# Notebook: a nanobody against an Arm DNA-binding domain-containing protein from Chitinophagaceae

Target sequence: MCKCSKIRRDGTSLIFIQYCYTSDKRTLLNTEVAIPPAYWKRSRIAANLPEIFGDPEALNKRLKAMLRIVEDIISHAVQKKIIDLLTFVKGTFKPDVGEKML

Starting nanobody sequence: DVQLQESGGGSVQAGGSLTLSCTASGLTSSNYDLGWYRQAPGKERELIATIYGQGYIHYKDSVQGRFIITRDNTGDNTKSTVTLQMNRLKPEDTAVYYCNTYIFGRGTETWGQGTRVTVSS

Computed backbone of the complex, before any changes:
């Protein structure tokens, strides 16, 4: 999985989960987590993230939970032989991980 | 805990219609599927229709165009009702129909008790 960020007006970037189906077909899944790009390192939120942007440990835990959800969606879709995996994954995933996932 | 309440079913002549209903409660996130499997005597249980949290719908090929799955959400992620409208029923549709939900991430799967559908020729 690959992640892409685009900078917003407030100096933060949204973190996306990238699902690459083929070399030229991909989709981006919005995590709704936004931090300044300087604190995004090695696919994690740095521990020194300023408090105004949230708790980096809690945010990283949420991102990890979202990755588990996406992986489960993909595995389930392959098992069910869904033909258009990009549309299915995009149409199924929500960034709501629920309390029991945390 | 997820709980499923099923209703509907019964007997009908070929060409007829039936409606099944399933209400799932205790859903803790929007990352789930909710739908229907069926099992005919001596056969494996098979997926026939499901709706995923964002409204994506999957149908088994042999029921595409005859069965219609719909979901009634009031914006609450903890409860969802799905309805399976089964049209142009054939004797081969005779089976026990099971409501099923799967919560992505946790891998929690819940099955209904099953609802018998009989289609006579």
């Amino acid at each position: 999985m690959c992640k892409c960020s685009k900078i917003r007006r407030d100096g933060t970037s949204l973190i996306f989960i990238q699902y690459c189906y083929t070399s030229d077909k991909r989709t981006l899944l919005n995590t709704e987590v936004a931090i300044p790009p300087a604190y995004w390192k090695r696919s994690r939120i740095a521990a020194n993230l300023p408090e105004i942007f949230g708790d980096p440990e809690a945010l990283n835990k949420r991102l990890k939970a979202m990755l588990r959800i996406v992986e489960d969606i993909i595995s389930h879709a392959v098992q069910k032989k869904i033909i258009d995996l990009l549309t299915f994954v995009k149409g199924t995933f929500k960034p709501d991980v629920g309390e029991k996932m945390l | 805990d997820v709980q499923l309440q099923e209703s509907g079913g019964g007997s009908v002549q070929a060409g007829g219609s039936l409606t099944l209903s399933c209400t799932a409660s205790g859903l803790t996130s929007s990352n789930y599927d909710l739908g229907w499997y069926r099992q005919a005597p001596g056969k494996e249980r098979e997926l026939i229709a499901t709706i995923y949290g964002q409204g994506y719908i999957h149908y088994k090929d042999s029921v595409q165009g005859r069965f219609i799955i719909t979901r009634d959400n009031t914006g609450d992620n903890t409860k969802s009702t799905v309805t399976l409208q089964m049209n142009r029923l054939k004797p081969e549709d005779t089976a026990v129909y099971y409501c099923n939900t799967y919560i992505f991430g946790r891998g929690t799967e819940t099955w209904g008790q099953g609802t018998r559908v009989t289609v006579s020729s």

Every structure and binding effect below was computed, not measured, so whether any design really binds is unknown. Residues are numbered sequentially along each chain.

## CDR1, CDR3 and the tip of CDR2

Round 1 takes the starting design as the template and makes two edits, asparagine 31 to phenylalanine and phenylalanine 104 to histidine. Carrying both, the binder is predicted to bind much worse than the template. In the template, Asn31 in CDR1 lies against the target's Ile69 and Lys94, and its side chain hydrogen-bonds to the backbone of target Lys94 and Asp96. Phe104 in CDR3 rests among target Asp72, Ile73, His76 and Thr92. Neither new side chain is placed reliably. Phenylalanine cannot make asparagine's hydrogen bonds, which may be part of the cost, but the two edits cannot be separated.

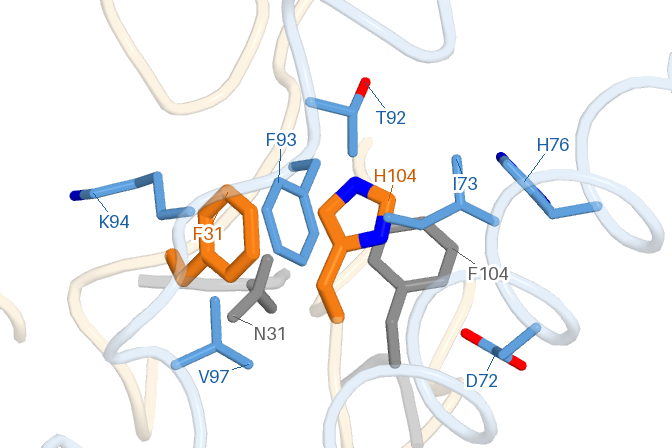
Close-up of asparagine 31 to phenylalanine and phenylalanine 104 to histidine, with the old side chains in gray, the new ones in orange and target residues including Asp72, His76 and Lys94 in blue. In every panel, a dashed line is a polar contact in that particular model; some don't hold up in repeat predictions, and the text doesn't count them.

Round 2 changes glutamine 54 to proline. Once this edit is made, the binder is predicted to grip the target more loosely than the template does. The template's Gln54, in CDR2, touches target Gly91, Phe93 and Lys94, and its side chain hydrogen-bonds to the backbone of Phe93. The model gives no dependable position for Pro54. Proline's rigid ring may suit this stretch of loop poorly.

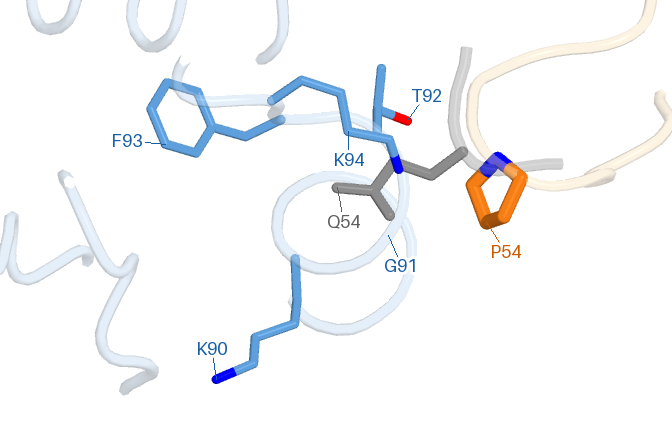
Close-up of glutamine 54 to proline, with target Gly91, Phe93 and Lys94 among the residues drawn.

Round 3 pairs serine 30 to arginine with glutamine 54 to threonine. Put simply, the pair is predicted to make this binder stick to the target about as well as before. In CDR1, Ser30 only touches target Lys94; Arg30 keeps that contact and adds a salt bridge and a backbone hydrogen bond to target Asp96. In CDR2, Thr54 loses the bond to Phe93 and the contacts with Phe93 and Lys94, keeping Gly91 and gaining Thr92. Gains at one position may be offsetting losses at the other. The template stays as it was.

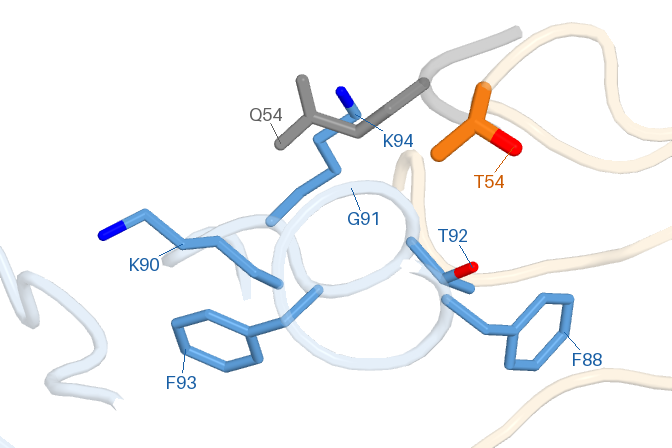
Close-up of glutamine 54 to threonine, with target Gly91, Thr92, Phe93 and Lys94 among the residues drawn.

## Aromatic side chains in CDR3 and CDR2

Round 4 changes phenylalanine 104 to leucine. Versus the template, this variant is probably the weaker binder. Phe104 has its ring against target Asp72, Ile73, His76 and Thr92, all on helices, whereas the position of Leu104 is uncertain. Leucine is smaller and has no aromatic ring, so it probably fills this site less well.

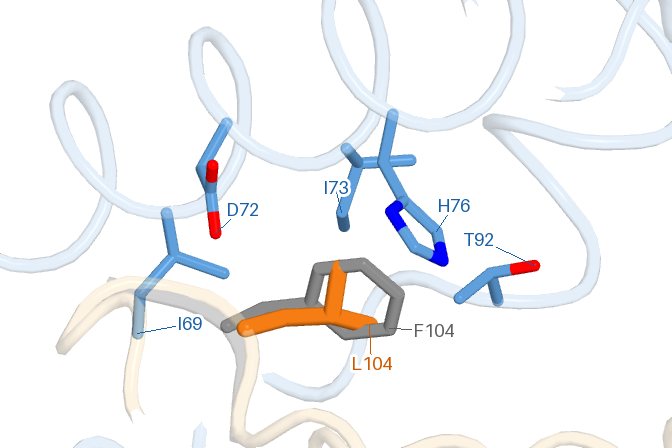
Close-up of phenylalanine 104 to leucine, with target Asp72, Ile73, His76 and Thr92 among the residues drawn.

Round 5 combines serine 30 to glutamate with tyrosine 52 to isoleucine. Carrying both, the binder is predicted to bind about as well as the template. Glu30 forms a salt bridge with target Lys94 but also sits close to target Asp96, which has the same charge; the attraction and repulsion may partly cancel. In CDR2, Ile52 keeps Tyr52's contacts with target Phe88 and Thr92 but loses His76. Nearby, Gln54 no longer touches Gly91. Neither edit is carried forward.

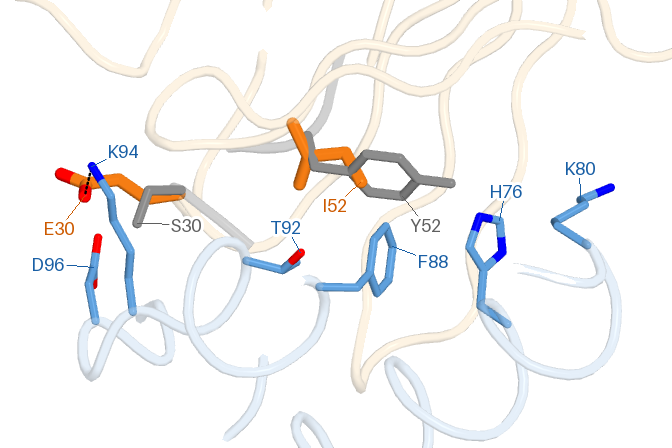
Close-up of serine 30 to glutamate and tyrosine 52 to isoleucine, with target His76, Phe88, Lys94 and Asp96 among the residues drawn.

## The glycine at CDR3 position 105

Round 6 changes glycine 105 to aspartate. Once this edit is made, the binder is predicted to grip the target far more loosely than the template does. Gly105 uses its backbone to hydrogen-bond with target Asp72. The model cannot place Asp105 with confidence, so the fate of that bond is unclear. There may simply be little room for a side chain where glycine has none.

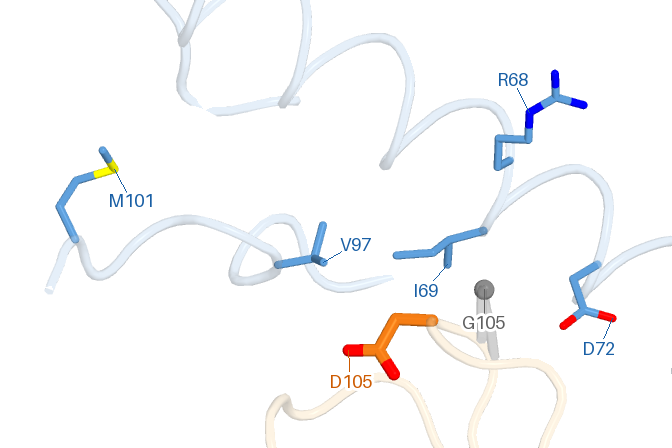
Close-up of glycine 105 to aspartate, with target Arg68, Ile69 and Asp72 among the residues drawn.

Round 7 puts serine at the same position, glycine 105 to serine, together with glutamate 109 to aspartate. Put simply, these edits are predicted to make this binder stick to the target much less tightly. Serine is small and uncharged, yet its position is as uncertain as aspartate's was, which again fits a site with little room. Glu109 has no steady contact in the template, and Asp109 is not placed reliably either. Its share of the loss cannot be isolated.

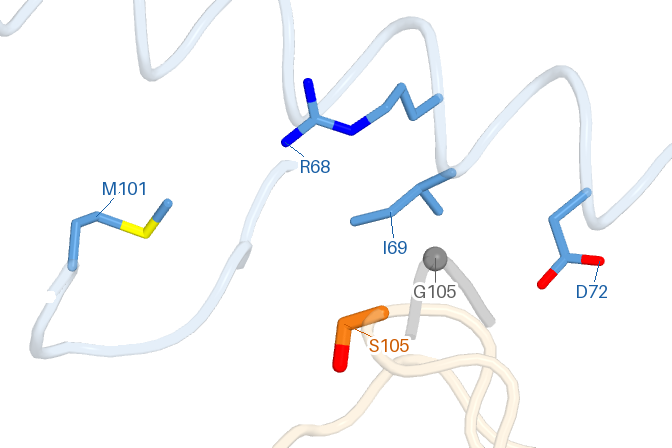
Close-up of glycine 105 to serine, with target Arg68, Ile69, Asp72 and Met101 drawn.

## CDR2 tip, CDR3 and the CDR1 edge

Round 8 makes two neighboring edits in CDR2, glycine 53 to glutamine and glutamine 54 to glycine. Versus the template, this variant is probably the stronger binder. Gln53 comes only loosely near target Gly91, Thr92 and Lys94. Gly54 gives up the old glutamine's side-chain contacts but forms a backbone-to-backbone hydrogen bond with target Gly91, which may help compensate. Elsewhere, Tyr52 gains a hydrogen bond to target His76, while Arg106 comes near the like-charged Lys100. Both edits enter the template, and the credit belongs to the pair.

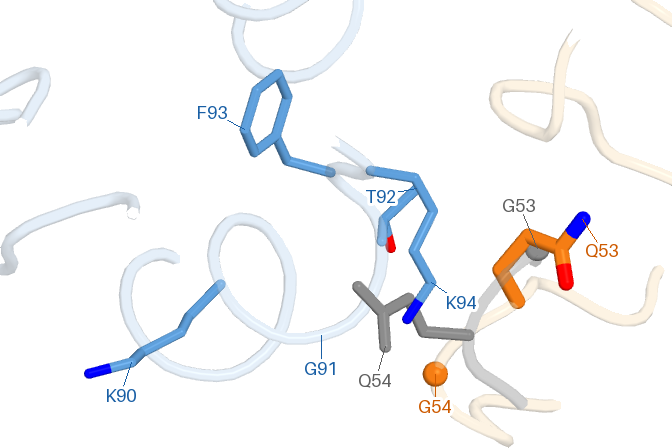
Close-up of glycine 53 to glutamine and glutamine 54 to glycine, with target Gly91, Thr92 and Lys94 among the residues drawn.

Round 9 changes phenylalanine 104 to tryptophan. Carrying this edit, the binder is predicted to bind worse than the template. Trp104 still touches the same four target residues, Asp72, Ile73, His76 and Thr92, and Gln53 even gains contact with Thr92. The listed contacts therefore do not explain the loss.

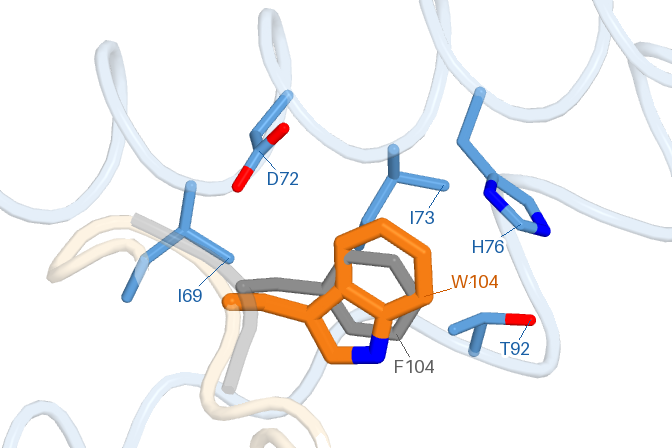
Close-up of phenylalanine 104 to tryptophan, with target Asp72, Ile73, His76 and Thr92 among the residues drawn.

Round 10 returns to CDR1 with serine 30 to arginine, this time alone. Once this edit is made, the binder is predicted to grip the target more tightly than the template does. Ser30 already touches target Lys94 and has a backbone hydrogen bond to target Asp96. Arg30 keeps both, packs against Asp96 as well and forms a salt bridge with it. That attraction between opposite charges is the likely source of the gain. Gln53 also now rests on Lys94. Arg30 joins Gln53 and Gly54 in the template.

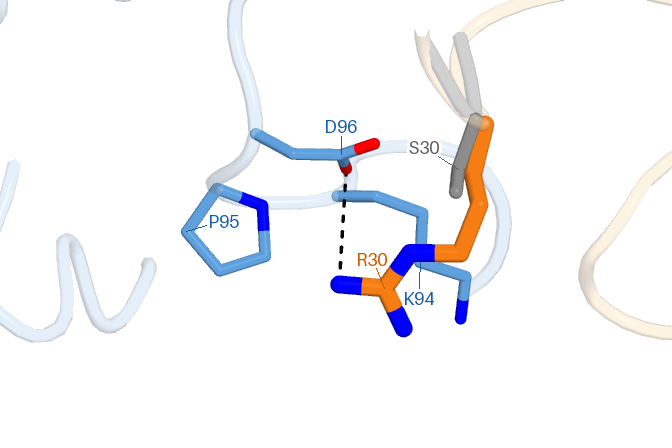
Close-up of serine 30 to arginine, with target Lys94, Pro95 and Asp96 drawn.

Round 11 changes glycine 107 to tyrosine in CDR3. Put simply, this edit is predicted to make the binder stick to the target about as well as before. Gly107 is only just within reach of target Asp72, and Tyr107 packs against it. Meanwhile the salt bridge from the binder's Asp1 to target Lys100 disappears, as does Ser29's contact with Asp96. The new contact may be offset by these losses. The template keeps Gly107.

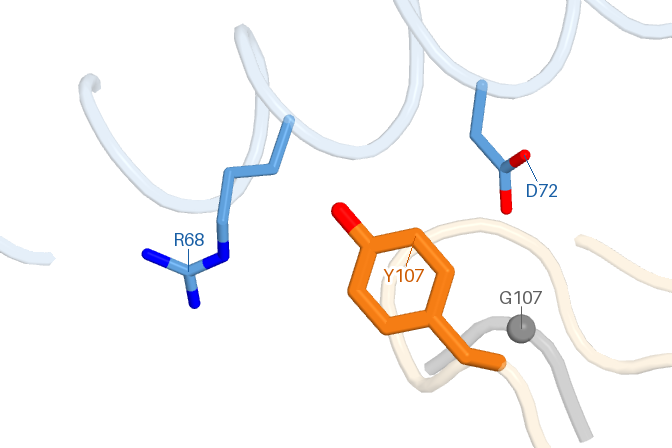
Close-up of glycine 107 to tyrosine, with target Arg68 and Asp72 drawn.

Round 12 pairs aspartate 33 to glycine with threonine 108 to leucine. Versus the template, this variant is probably the weaker binder. Asp33, in CDR1, is loosely near target His76, and Gly33 has no steady contact. Residue 108 has none before or after. Ser29 also loses touch with Asp96. Removing a polar, acidic side chain beside His76 may matter, but the edits were not tested apart.

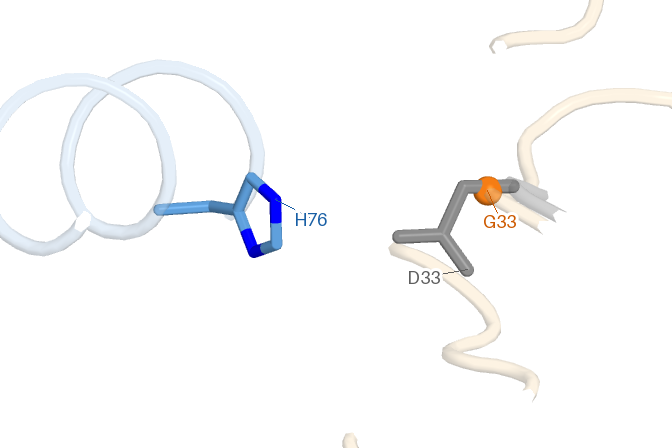
Close-up of aspartate 33 to glycine, with target His76 drawn.

## The middle of CDR2 and its neighbors

Round 13 pairs glutamine 53 to glycine with glycine 55 to aspartate. Carrying both, the binder is predicted to bind worse than the template. Gln53 packs on target Lys94; Gly53, with no side chain, comes only loosely near Gly91, Thr92 and Lys94, which may explain some of the loss. Residue 55 makes no steady contact in either form. Asp33 gains a hydrogen bond to target His76 and Tyr37 one to Lys80, while Asp1 loses its salt bridge with Lys100.

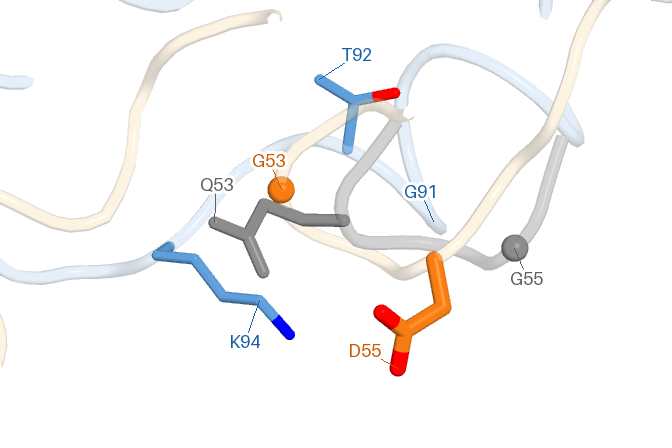
Close-up of glutamine 53 to glycine and glycine 55 to aspartate, with target Gly91, Thr92 and Lys94 drawn.

Round 14 combines leucine 34 to isoleucine with glycine 55 to aspartate. Once both are made, the binder is predicted to grip the target far more loosely than the template does. Neither position touches the target before or after. Asp33 and Tyr102 gain contacts with His76, but the salt bridge from Asp1 to Lys100, Ser29's contact with Asp96 and Arg30's backbone bond to Asp96 all vanish. The contacts do not show why these edits would cause such losses.

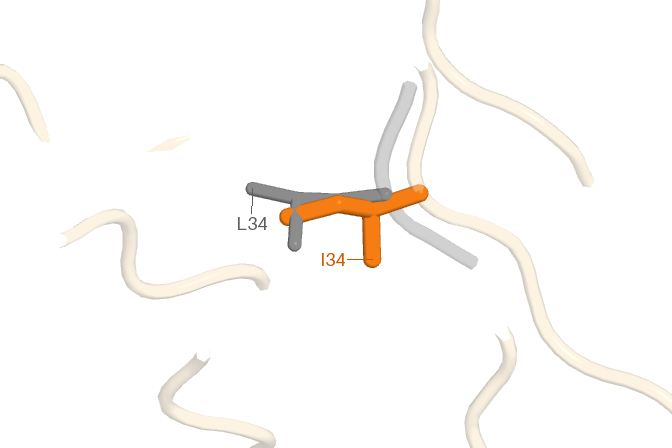
Close-up of leucine 34 to isoleucine, with no target residue close enough to be drawn.

Round 15 tests glutamine 53 to glycine by itself. Put simply, this edit is predicted to make the binder stick to the target less tightly. The contact with target Lys94 goes, and so do Gly54's backbone bond to Gly91 and Asp1's salt bridge with Lys100. The missing side chain is the likely cause, since glycine has nothing to lay against Lys94.

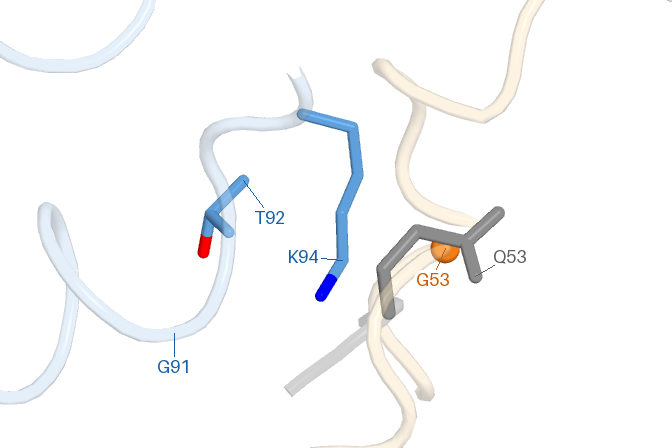
Close-up of glutamine 53 to glycine, with target Gly91, Thr92 and Lys94 drawn.

Round 16 pairs glycine 54 to alanine with tyrosine 102 to histidine. Versus the template, this variant is probably much the weaker binder. Ala54 touches target Gly91 but loses the backbone hydrogen bond to it. In CDR3, His102 keeps Tyr102's hydrogen bond to target Asp72 but not its packing there, perhaps because histidine is smaller. How the loss divides between them is unknown.

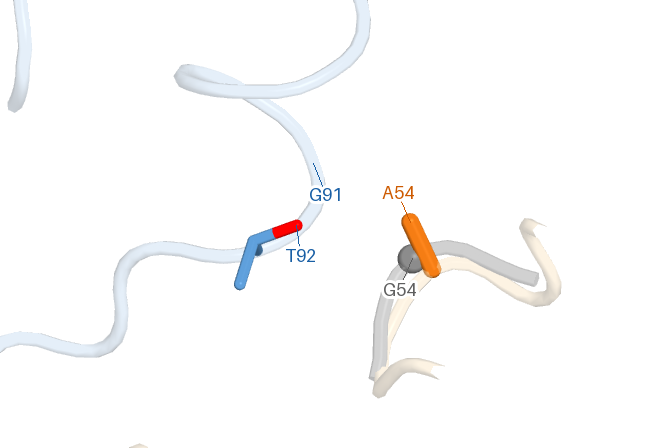
Close-up of glycine 54 to alanine, with target Gly91 and Thr92 drawn.

Round 17 tests glycine 55 to aspartate alone. Carrying it, the binder is predicted to bind worse than the template. Residue 55 still has no steady contact. Tyr37 gains a hydrogen bond to target Lys80, but Asp1 loses Lys100, Ser29 loses Asp96 and Arg106 loses Met101. Those losses fit the outcome, though the contacts do not reveal how residue 55 brings them about.

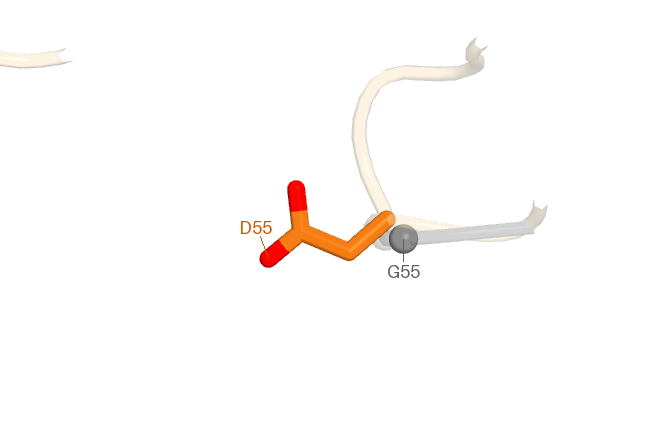
Close-up of glycine 55 to aspartate, with no target residue close enough to be drawn.

Round 18 pairs aspartate 33 to glycine with glycine 54 to asparagine. Once both are made, the binder is predicted to grip the target far more loosely than the template does. Asn54 packs on target Gly91 and hydrogen-bonds to its backbone through the side chain, replacing the backbone-to-backbone bond. Gly33 leaves His76 without its acidic neighbor, a possible cost. Tyr37 gains Lys80, while the Asp1 and Ser29 contacts with Lys100 and Asp96 are lost. The pair cannot be untangled.

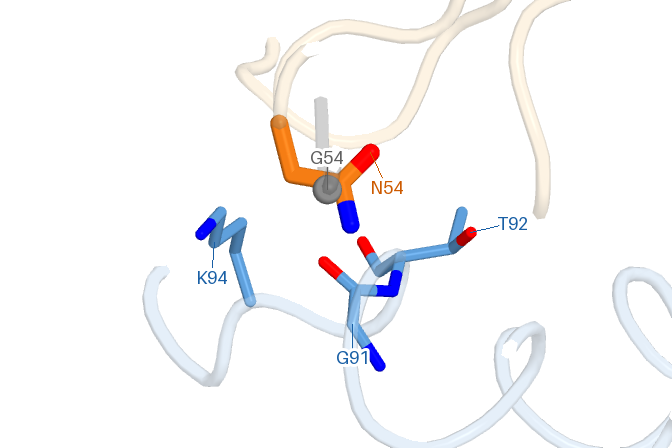
Close-up of glycine 54 to asparagine, with target Gly91, Thr92 and Lys94 drawn.

The best design is therefore the template set in round 10, with Arg30, Gln53 and Gly54. It is predicted to bind far better than the starting design, and its modelled interface is moderately confident.

Final nanobody sequence: DVQLQESGGGSVQAGGSLTLSCTASGLTSRNYDLGWYRQAPGKERELIATIYQGGYIHYKDSVQGRFIITRDNTGDNTKSTVTLQMNRLKPEDTAVYYCNTYIFGRGTETWGQGTRVTVSS

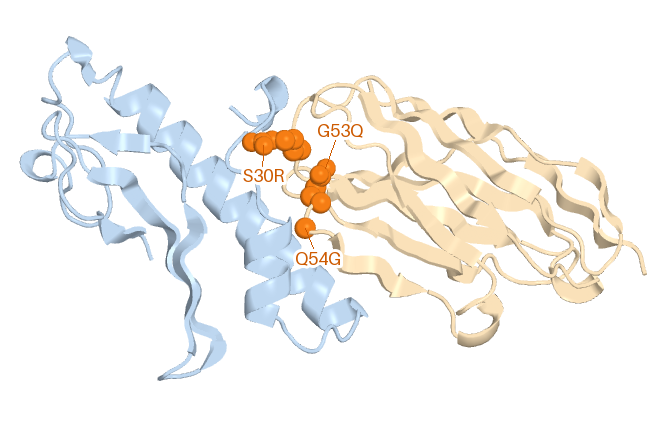
The whole final complex, with the target in pale blue, the binder in pale orange and the side chains that differ from the start as orange spheres.

## What this target wants from a binder

The predictions favor a positive side chain at position 30, where arginine can pair with target Asp96. Glutamate there, tested only alongside another edit, brought no gain. Beside it, polar Asn31 is worth keeping for its bonds to the Lys94 and Asp96 backbone, though its replacement was never tested alone.

At the tip of CDR2, they favor a side chain at 53 long enough to rest on Lys94, followed by glycine at 54, whose backbone can bond to Gly91. Proline at 54 looks unfavorable; alanine and asparagine came only in losing pairs, so their own cost is uncertain. Glycine is also favored at 55, although that residue touches nothing.

In CDR3, phenylalanine at 104 is favored against Asp72, Ile73, His76 and Thr92: leucine and tryptophan each look worse alone. Position 105 seems to need glycine, with aspartate the clearest warning. Tyr102, which both packs on and bonds to Asp72, is best left alone, as is Asp33 near His76, though the evidence for each comes only from paired edits.